Tuning a nanobody against a Pirellulaceae AIG2-like protein

The surface this nanobody covers takes in the target's N-terminal tail, several beta strands, nearby loops and the edge of a helix. The target is a gamma-glutamylcyclotransferase AIG2-like domain-containing protein from Pirellulaceae. Every structure and binding call here comes from prediction, not measurement.

The target sequence is: MAHEITPFFAYGTLKRGEEREKLWPARPLTVVTAFTQGRLYELGEYPGLVHGEDRIQGELWIFKHRDAANVLKALDEIEGYPRLYGREELPCETFDGQEISATTYLYADPDKLTDERRILPDENGVVVWKRQSIW

The starting nanobody is: QVQLQESGGGLVQAGGSLRLSCKASGITLSSLVATWYRQAPGKERELVALIEGDIIILTVDSVKGRFTISRDNVQNTVYLEMNNLKPEDTAVYYCNAHADDDDPQYWGQGTQVTVSS

A model of the two together, with the target as the first chain:
Amino acid sequence: MAHEITPFFAYGTLKRGEEREKLWPARPLTVVTAFTQGRLYELGEYPGLVHGEDRIQGELWIFKHRDAANVLKALDEIEGYPRLYGREELPCETFDGQEISATTYLYADPDKLTDERRILPDENGVVVWKRQSIW
Amino acid sequence: QVQLQESGGGLVQAGGSLRLSCKASGITLSSLVATWYRQAPGKERELVALIEGDIIILTVDSVKGRFTISRDNVQNTVYLEMNNLKPEDTAVYYCNAHADDDDPQYWGQGTQVTVSS
Repeated sequence: MAHEITPFFAYGTLKRGEEREKLWPARPLTVVTAFTQGRLYELGEYPGLVHGEDRIQGELWIFKHRDAANVLKALDEIEGYPRLYGREELPCETFDGQEISATTYLYADPDKLTDERRILPDENGVVVWKRQSIW
Repeated sequence: QVQLQESGGGLVQAGGSLRLSCKASGITLSSLVATWYRQAPGKERELVALIEGDIIILTVDSVKGRFTISRDNVQNTVYLEMNNLKPEDTAVYYCNAHADDDDPQYWGQGTQVTVSS
């Protein structure tokens, strides 16, 4: 059955308030805070997500079905799919406990990631990427 | 002819509760995306909750834990249960339903919710 909405999980520069937020090619129906399992790395100007057991905080960007192909095409270009990032459907959980599978971009070569680049969980066990401010 | 009719609005004290109803005729809501929007004076209309089938149920961050969307397929009705209401929840609340953006979207007339401090 075709779904009437299509969710994407954003954990990096595409999040609200981050550098690439304006690059989404359509207006979402809504954006909500959500979590997935993984391991997150700081890569300088952007993060990389790989499979793992950490609780990763990001956002579900919810689009109408008619926008889904256009959004996917734009994100593939932005993320350099498939060479720089691959993509998978990952289970995500909202604050209210709703589980929704969402298209998520994963860093394509985890062997290039070092332990010193890993973003560590905070005191609540949550990993979140934020652009570091010089000021 | 397709109609959506909201009811259940009114004046309530802060901390109170209301349940809005959106009854459909002329279409069957169980196969559609149903959405509650609200519009406060001088502000843009904003989505507050969405339900697709019995599978996808979302509320926006600003109302999480306080608002719950649900559906009764026998009554062909979508509900918005609003708890712990705040003055900033004051708005006209609209029900919307659609299956595809290329097809007509259906809107109710709106129901006023006013939360006094």

Numbering runs sequentially along each chain, without an antibody scheme. Mutations are always in the nanobody, and each trial builds on, and is compared with, the best design so far.

Is it a predicted upgrade or downgrade to change isoleucine 57 to arginine, leucine 58 to glutamate, threonine 59 to leucine and aspartate 100 to glutamate? In CDR2, Ile57 grazes target Gln98, Leu58 rests against target Ile62 and Ile100, and Thr59 hydrogen-bonds to target Asp96. In CDR3, Asp100 brushes target Glu4. It is a downgrade, with no reliable pose. A charge facing two isoleucines is one plausible cause.

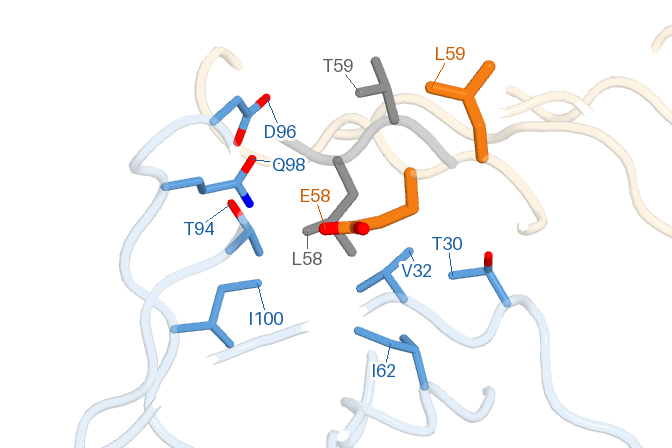
Leucine 58 to glutamate and threonine 59 to leucine near target Ile62, Asp96 and Ile100, with old side chains gray, new ones orange and target residues blue. Only one of the repeated predictions is pictured each time, with dashes for its possible hydrogen bonds; the discussion ignores those that don't recur across predictions.

If only predicted gains count, does threonine 59 to tryptophan qualify? It replaces the hydroxyl-bearing residue bonded to target Asp96. It doesn't; binding drops and the placement becomes uncertain. The large ring may not fit here.

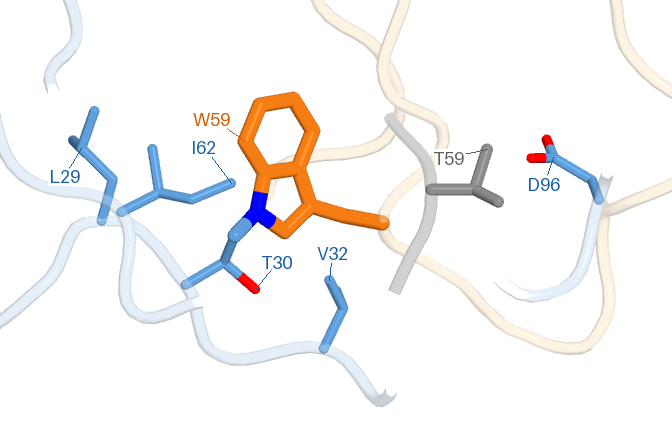
Threonine 59 to tryptophan near target Val32 and Asp96.

In which direction does leucine 50 to phenylalanine push predicted binding? This CDR2 leucine lightly touches target Ile5 and Leu29. Downward. No dependable complex emerges, perhaps because the spot suits leucine's shape better than a rigid ring.

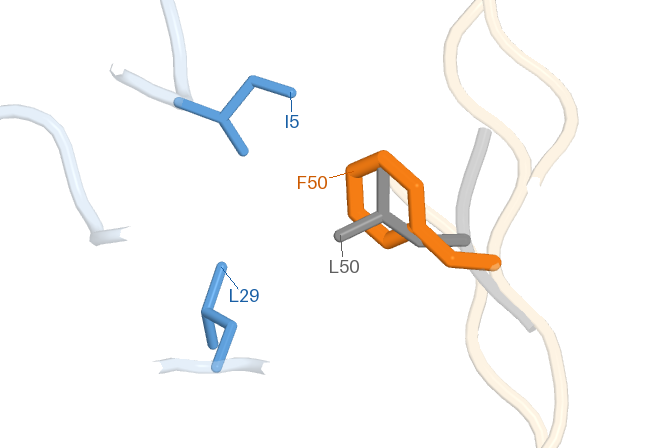
Leucine 50 to phenylalanine near target Ile5 and Leu29.

Does aspartate 102 to arginine help or hurt predicted binding? This CDR3 aspartate just reaches target Arg66. It hurts, leaving no trustworthy pose. Repulsion between the arginines might contribute, at least in this version of the nanobody.

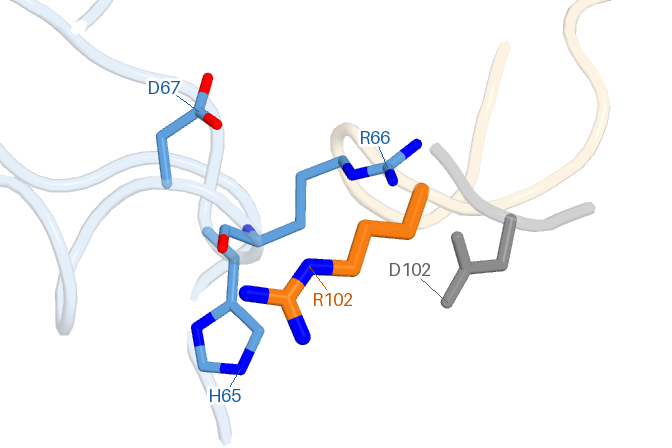
Aspartate 102 to arginine, laid onto the earlier pose, near target His65, Arg66 and Asp67.

For predicted binding, is histidine 98 to tryptophan an upgrade or a downgrade? The CDR3 histidine has no lasting contact with the target. It is a large upgrade and carries forward. Trp98 lies against target Glu4, Ile5, Leu29 and Lys64. Its broad ring probably fills space histidine leaves empty, covering two hydrophobic residues and the carbon stems of two charged ones.

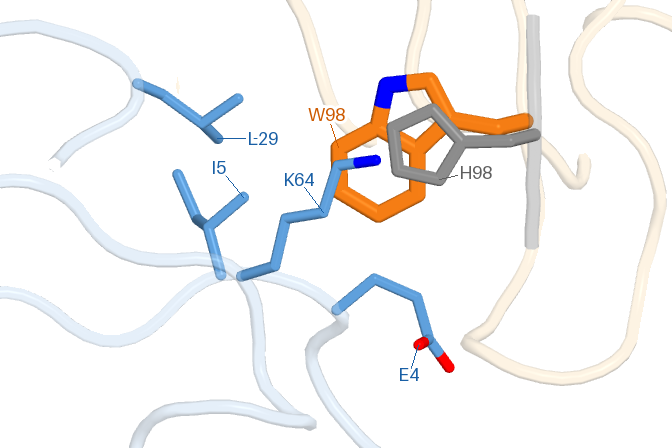
Histidine 98 to tryptophan among target Glu4, Ile5, Leu29 and Lys64.

Does alanine 99 to serine qualify as a predicted gain? The alanine, also in CDR3, skims target Glu4. It qualifies and is kept. Ser99 only brushes target Glu4 and Arg66, but the nanobody's Asp100 gains a backbone hydrogen bond to that glutamate while its Asp101 lets go of the arginine. The benefit may come from the loop resettling.

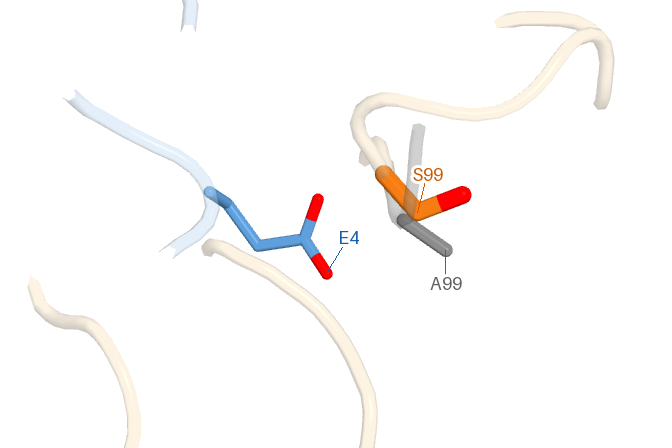
Alanine 99 to serine beside target Glu4.

Which way do glycine 53 to threonine and isoleucine 57 to arginine move predicted binding? In CDR2, Gly53 makes no steady contact and Ile57 grazes target Gln98. Upward, and both are kept. Arg57 makes a backbone hydrogen bond to target Gln98, Thr53 stays clear of the target, and the nanobody's Glu52 no longer crowds the like charge of target Glu4. Some hydrophobic packing is lost, and neither mutation can be credited alone.

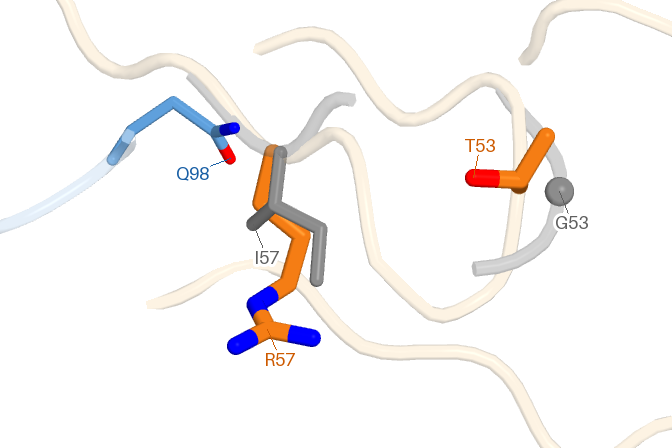
Isoleucine 57 to arginine and glycine 53 to threonine, with target Gln98.

Do threonine 28 to serine and arginine 57 to isoleucine help or hurt predicted binding? Thr28, in CDR1, is off the interface, while Arg57 bonds to target Gln98. Neither, so the design stays unchanged. Ser28 is also out of contact, and Ile57 keeps the backbone bond, which evidently does not need arginine.

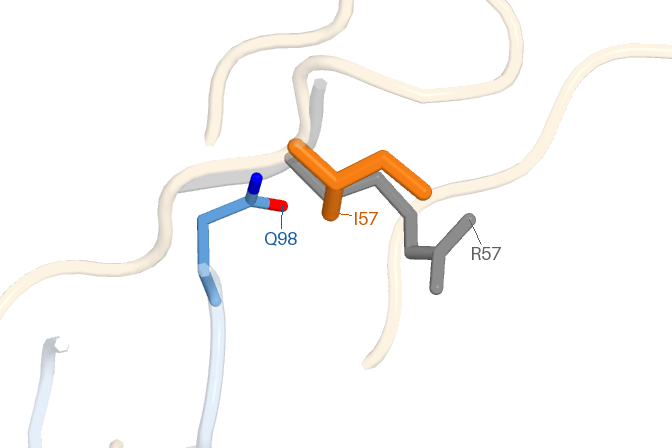
Arginine 57 to isoleucine beside target Gln98.

Are glutamate 52 to lysine, arginine 57 to isoleucine and leucine 58 to isoleucine a predicted upgrade or downgrade? Glu52, in CDR2, touches target His3 and bonds to the backbone of target Glu4. Arg57 holds target Gln98, and Leu58 meets target Ile62. They are a downgrade. Lys52 forms a salt bridge with target Glu4 and both isoleucines preserve the old contacts, but the nanobody loses backbone bonds from Gly65 to target Asp96 and from Asp100 to target Glu4. Those losses may outweigh the bridge.

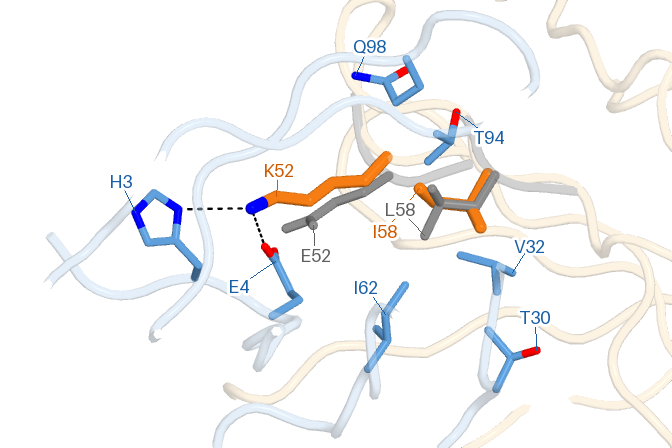
Glutamate 52 to lysine and leucine 58 to isoleucine near target His3, Glu4 and Ile62.

Do glutamate 52 to lysine, arginine 57 to isoleucine and glutamine 105 to glutamate qualify as a predicted gain? Glu52 and Arg57 hold target Glu4 and Gln98, while Gln105, in CDR3, hardly reaches target Lys64. They don't; binding falls. Lys52 pairs with target Glu4 and Glu105 with target Lys64, yet the same two backbone bonds vanish and the nanobody's Leu50 slips off target Ile5. New salt bridges seem no guarantee of a better fit.

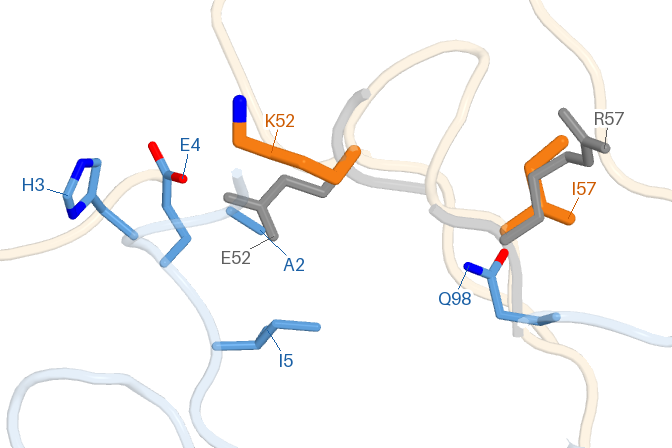
Glutamate 52 to lysine and arginine 57 to isoleucine near target Ala2, Glu4 and Gln98.

Where does predicted binding go with isoleucine 56 to leucine, arginine 57 to isoleucine, leucine 58 to isoleucine and glutamine 105 to glutamate? Ile56, in CDR2, skims target Ile5 and Gln98, and the others meet target Gln98, Ile62 and, faintly, Lys64. Upward, and all four carry forward. Leu56 nestles against target Ile5, Gln98 and Ile100, Ile57 keeps its backbone bond, Ile58 adds target Val32, and Glu105 bridges to target Lys64. Together these probably outweigh losses that include the bond from the nanobody's Thr59 to target Asp96.

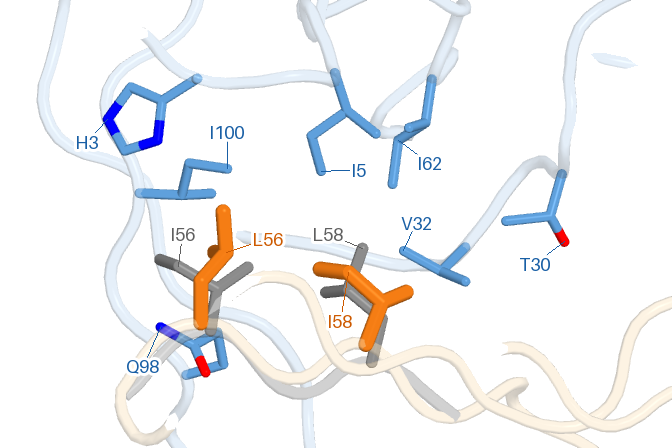
Leucine 58 to isoleucine and isoleucine 56 to leucine near target Ile5, Val32, Ile62 and Ile100.

Do serine 31 to aspartate, glutamate 52 to lysine and isoleucine 55 to glycine help or hurt predicted binding? Ser31, in CDR1, has no steady contact, Glu52 lies on target His3 and Glu4, and Ile55, in CDR2, grazes target Gln98. They help, and all are kept. Asp31 and Gly55 stay off the target, while Lys52 bridges to target Glu4, touches target Ile5 and bonds to the backbone of target His3. The nanobody's Thr53 also bonds to that glutamate. Since lysine features in two losing trials, its value likely depends on its neighbors, with glycine perhaps freeing the loop to settle.

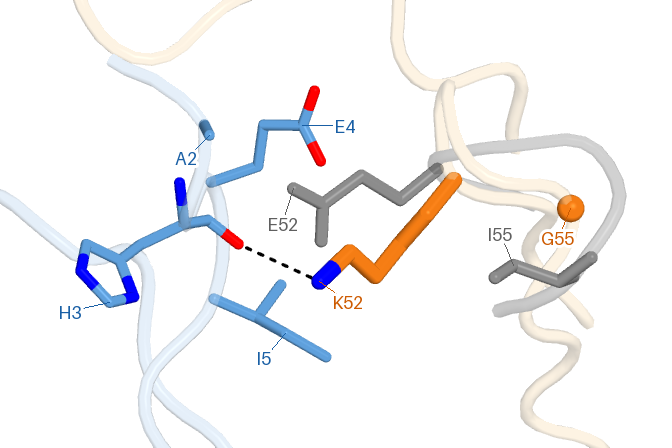
Glutamate 52 to lysine and isoleucine 55 to glycine near target His3, Glu4 and Ile5.

Are threonine 28 to serine, isoleucine 57 to threonine and aspartate 102 to arginine a predicted upgrade or downgrade? Thr28 is out of contact, Ile57 bonds to target Gln98, and Asp102 brushes target Arg66. Neither; this sideways move is not kept. Each replacement behaves much like the old residue. Arg102 is tolerated here, so its earlier cost appears to depend on context.

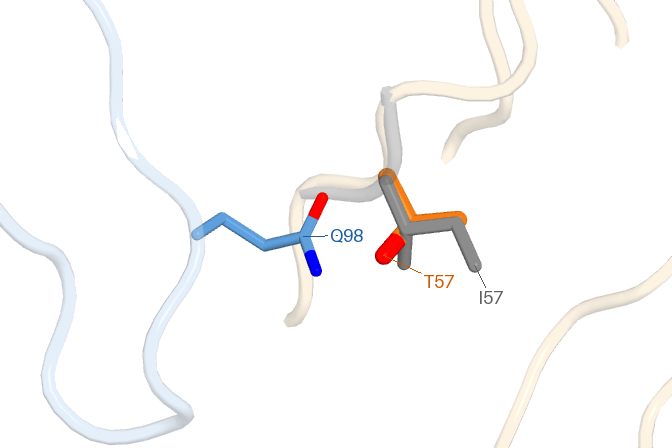
Isoleucine 57 to threonine beside target Gln98.

Does threonine 53 to glycine qualify as a predicted gain? The threonine now touches and hydrogen-bonds to target Glu4. It doesn't; binding is about flat, and threonine stays. Glycine gives up that contact and two neighboring hydrogen bonds go too, but the nanobody's Ile57 and Asp100 gain packing on target Gln98 and His3, which may compensate.

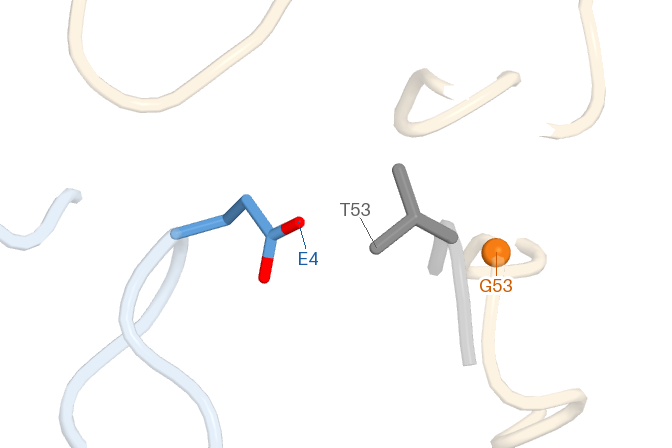
Threonine 53 to glycine beside target Glu4.

In which direction do leucine 50 to histidine, isoleucine 58 to threonine, threonine 59 to valine and aspartate 100 to proline push predicted binding? Leu50 grazes target Leu29, Ile58 rests on target Ile62, Thr59 skims target Val32 and Asp96, and Asp100 bonds to the backbone of target Glu4. Sharply downward, with no credible pose. Two hydrophobic positions turn polar and proline constrains CDR3, and any of these could contribute.

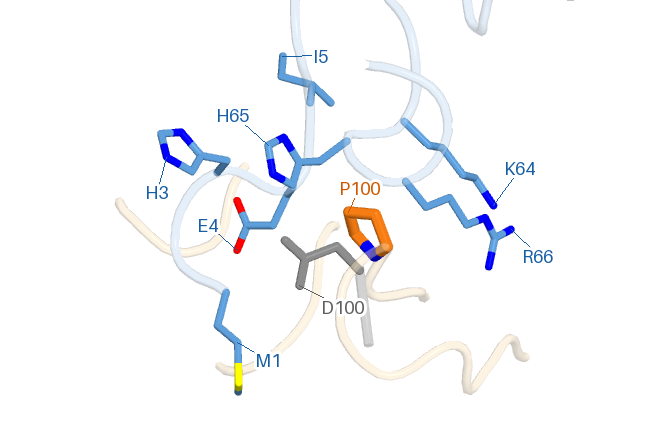
Aspartate 100 to proline, laid onto the earlier pose, near target His3, Glu4 and His65.

Do isoleucine 58 to tyrosine and aspartate 102 to threonine help or hurt predicted binding? Ile58 sits against target Ile62, and Asp102 just reaches target Arg66. They hurt badly. Tyr58 contacts target Ile5, Ile62 and Ile100, and Thr102 makes a backbone bond to target Arg66. However, the nanobody's Lys52, Leu56 and Asp61 each lose a contact, suggesting that the bulky ring may displace its neighbors.

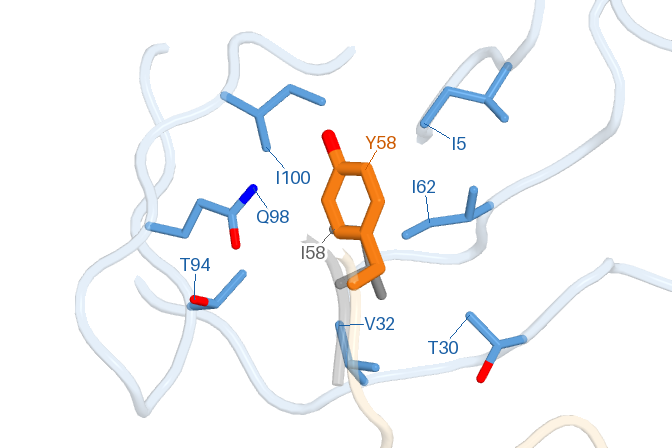
Isoleucine 58 to tyrosine among target Ile5, Val32, Ile62 and Ile100.

Are leucine 50 to glutamine, isoleucine 57 to histidine and aspartate 100 to arginine a predicted upgrade or downgrade? Leu50 brushes target Leu29, Ile57 bonds to target Gln98, and Asp100 holds the backbone of target Glu4. They are a large downgrade, without a reliable pose. Losing the leucine or the aspartate may matter, but neither is isolated.

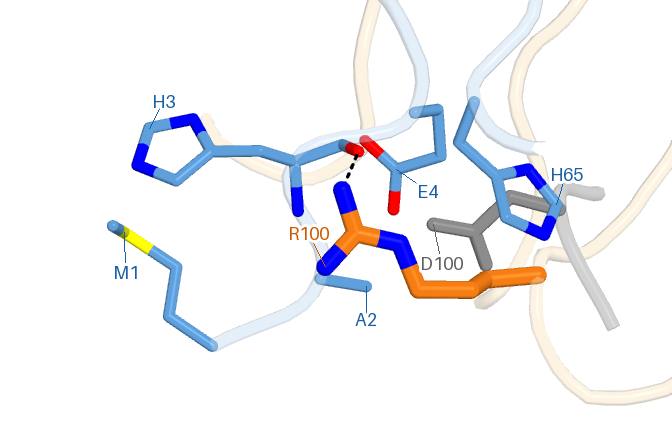
Aspartate 100 to arginine near target His3, Glu4 and His65.

The best design overall is the one that gains Asp31, Lys52 and Gly55. It is predicted to bind far better than the start, with a confidently modelled interface.

Its sequence is: QVQLQESGGGLVQAGGSLRLSCKASGITLSDLVATWYRQAPGKERELVALIKTDGLIITVDSVKGRFTISRDNVQNTVYLEMNNLKPEDTAVYYCNAWSDDDDPEYWGQGTQVTVSS

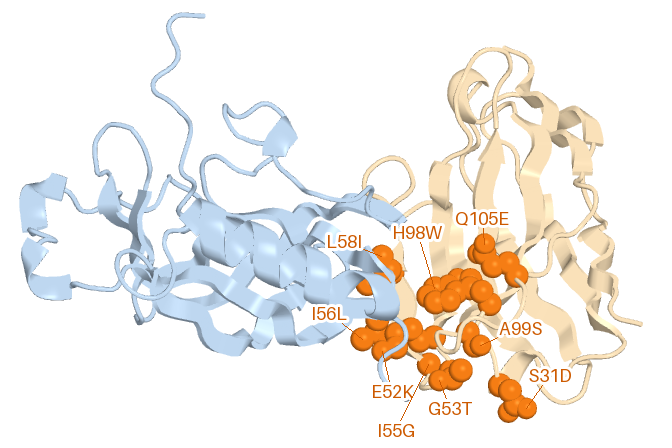
The final complex, target pale blue and nanobody pale orange, with side chains that differ from the start as orange spheres.

The predictions favor, most clearly, a tryptophan at nanobody position 98 covering target Glu4, Ile5, Leu29 and Lys64, with serine next door at 99. They favor medium aliphatic side chains at 56 and 58 against target Ile100 and Ile62, while 57 bonds to target Gln98 through its backbone and accepts several residues. Target Glu4 is met by the nanobody's Asp100 and Lys52, the lysine paying off only in a design that also has Gly55 and Asp31.

Around this core, the nanobody's Glu105, Asp61 and Glu44 pair with target Lys64, Arg16 and Arg27, and its framework Leu47 and Lys64 rest on target Leu29 and Phe95, though none is tested alone. The models disfavor bulky rings at nanobody positions 50 and 59 and, on evidence from combined mutations only, polar residues at 50, polar or aromatic ones at 58, and replacements for Asp100.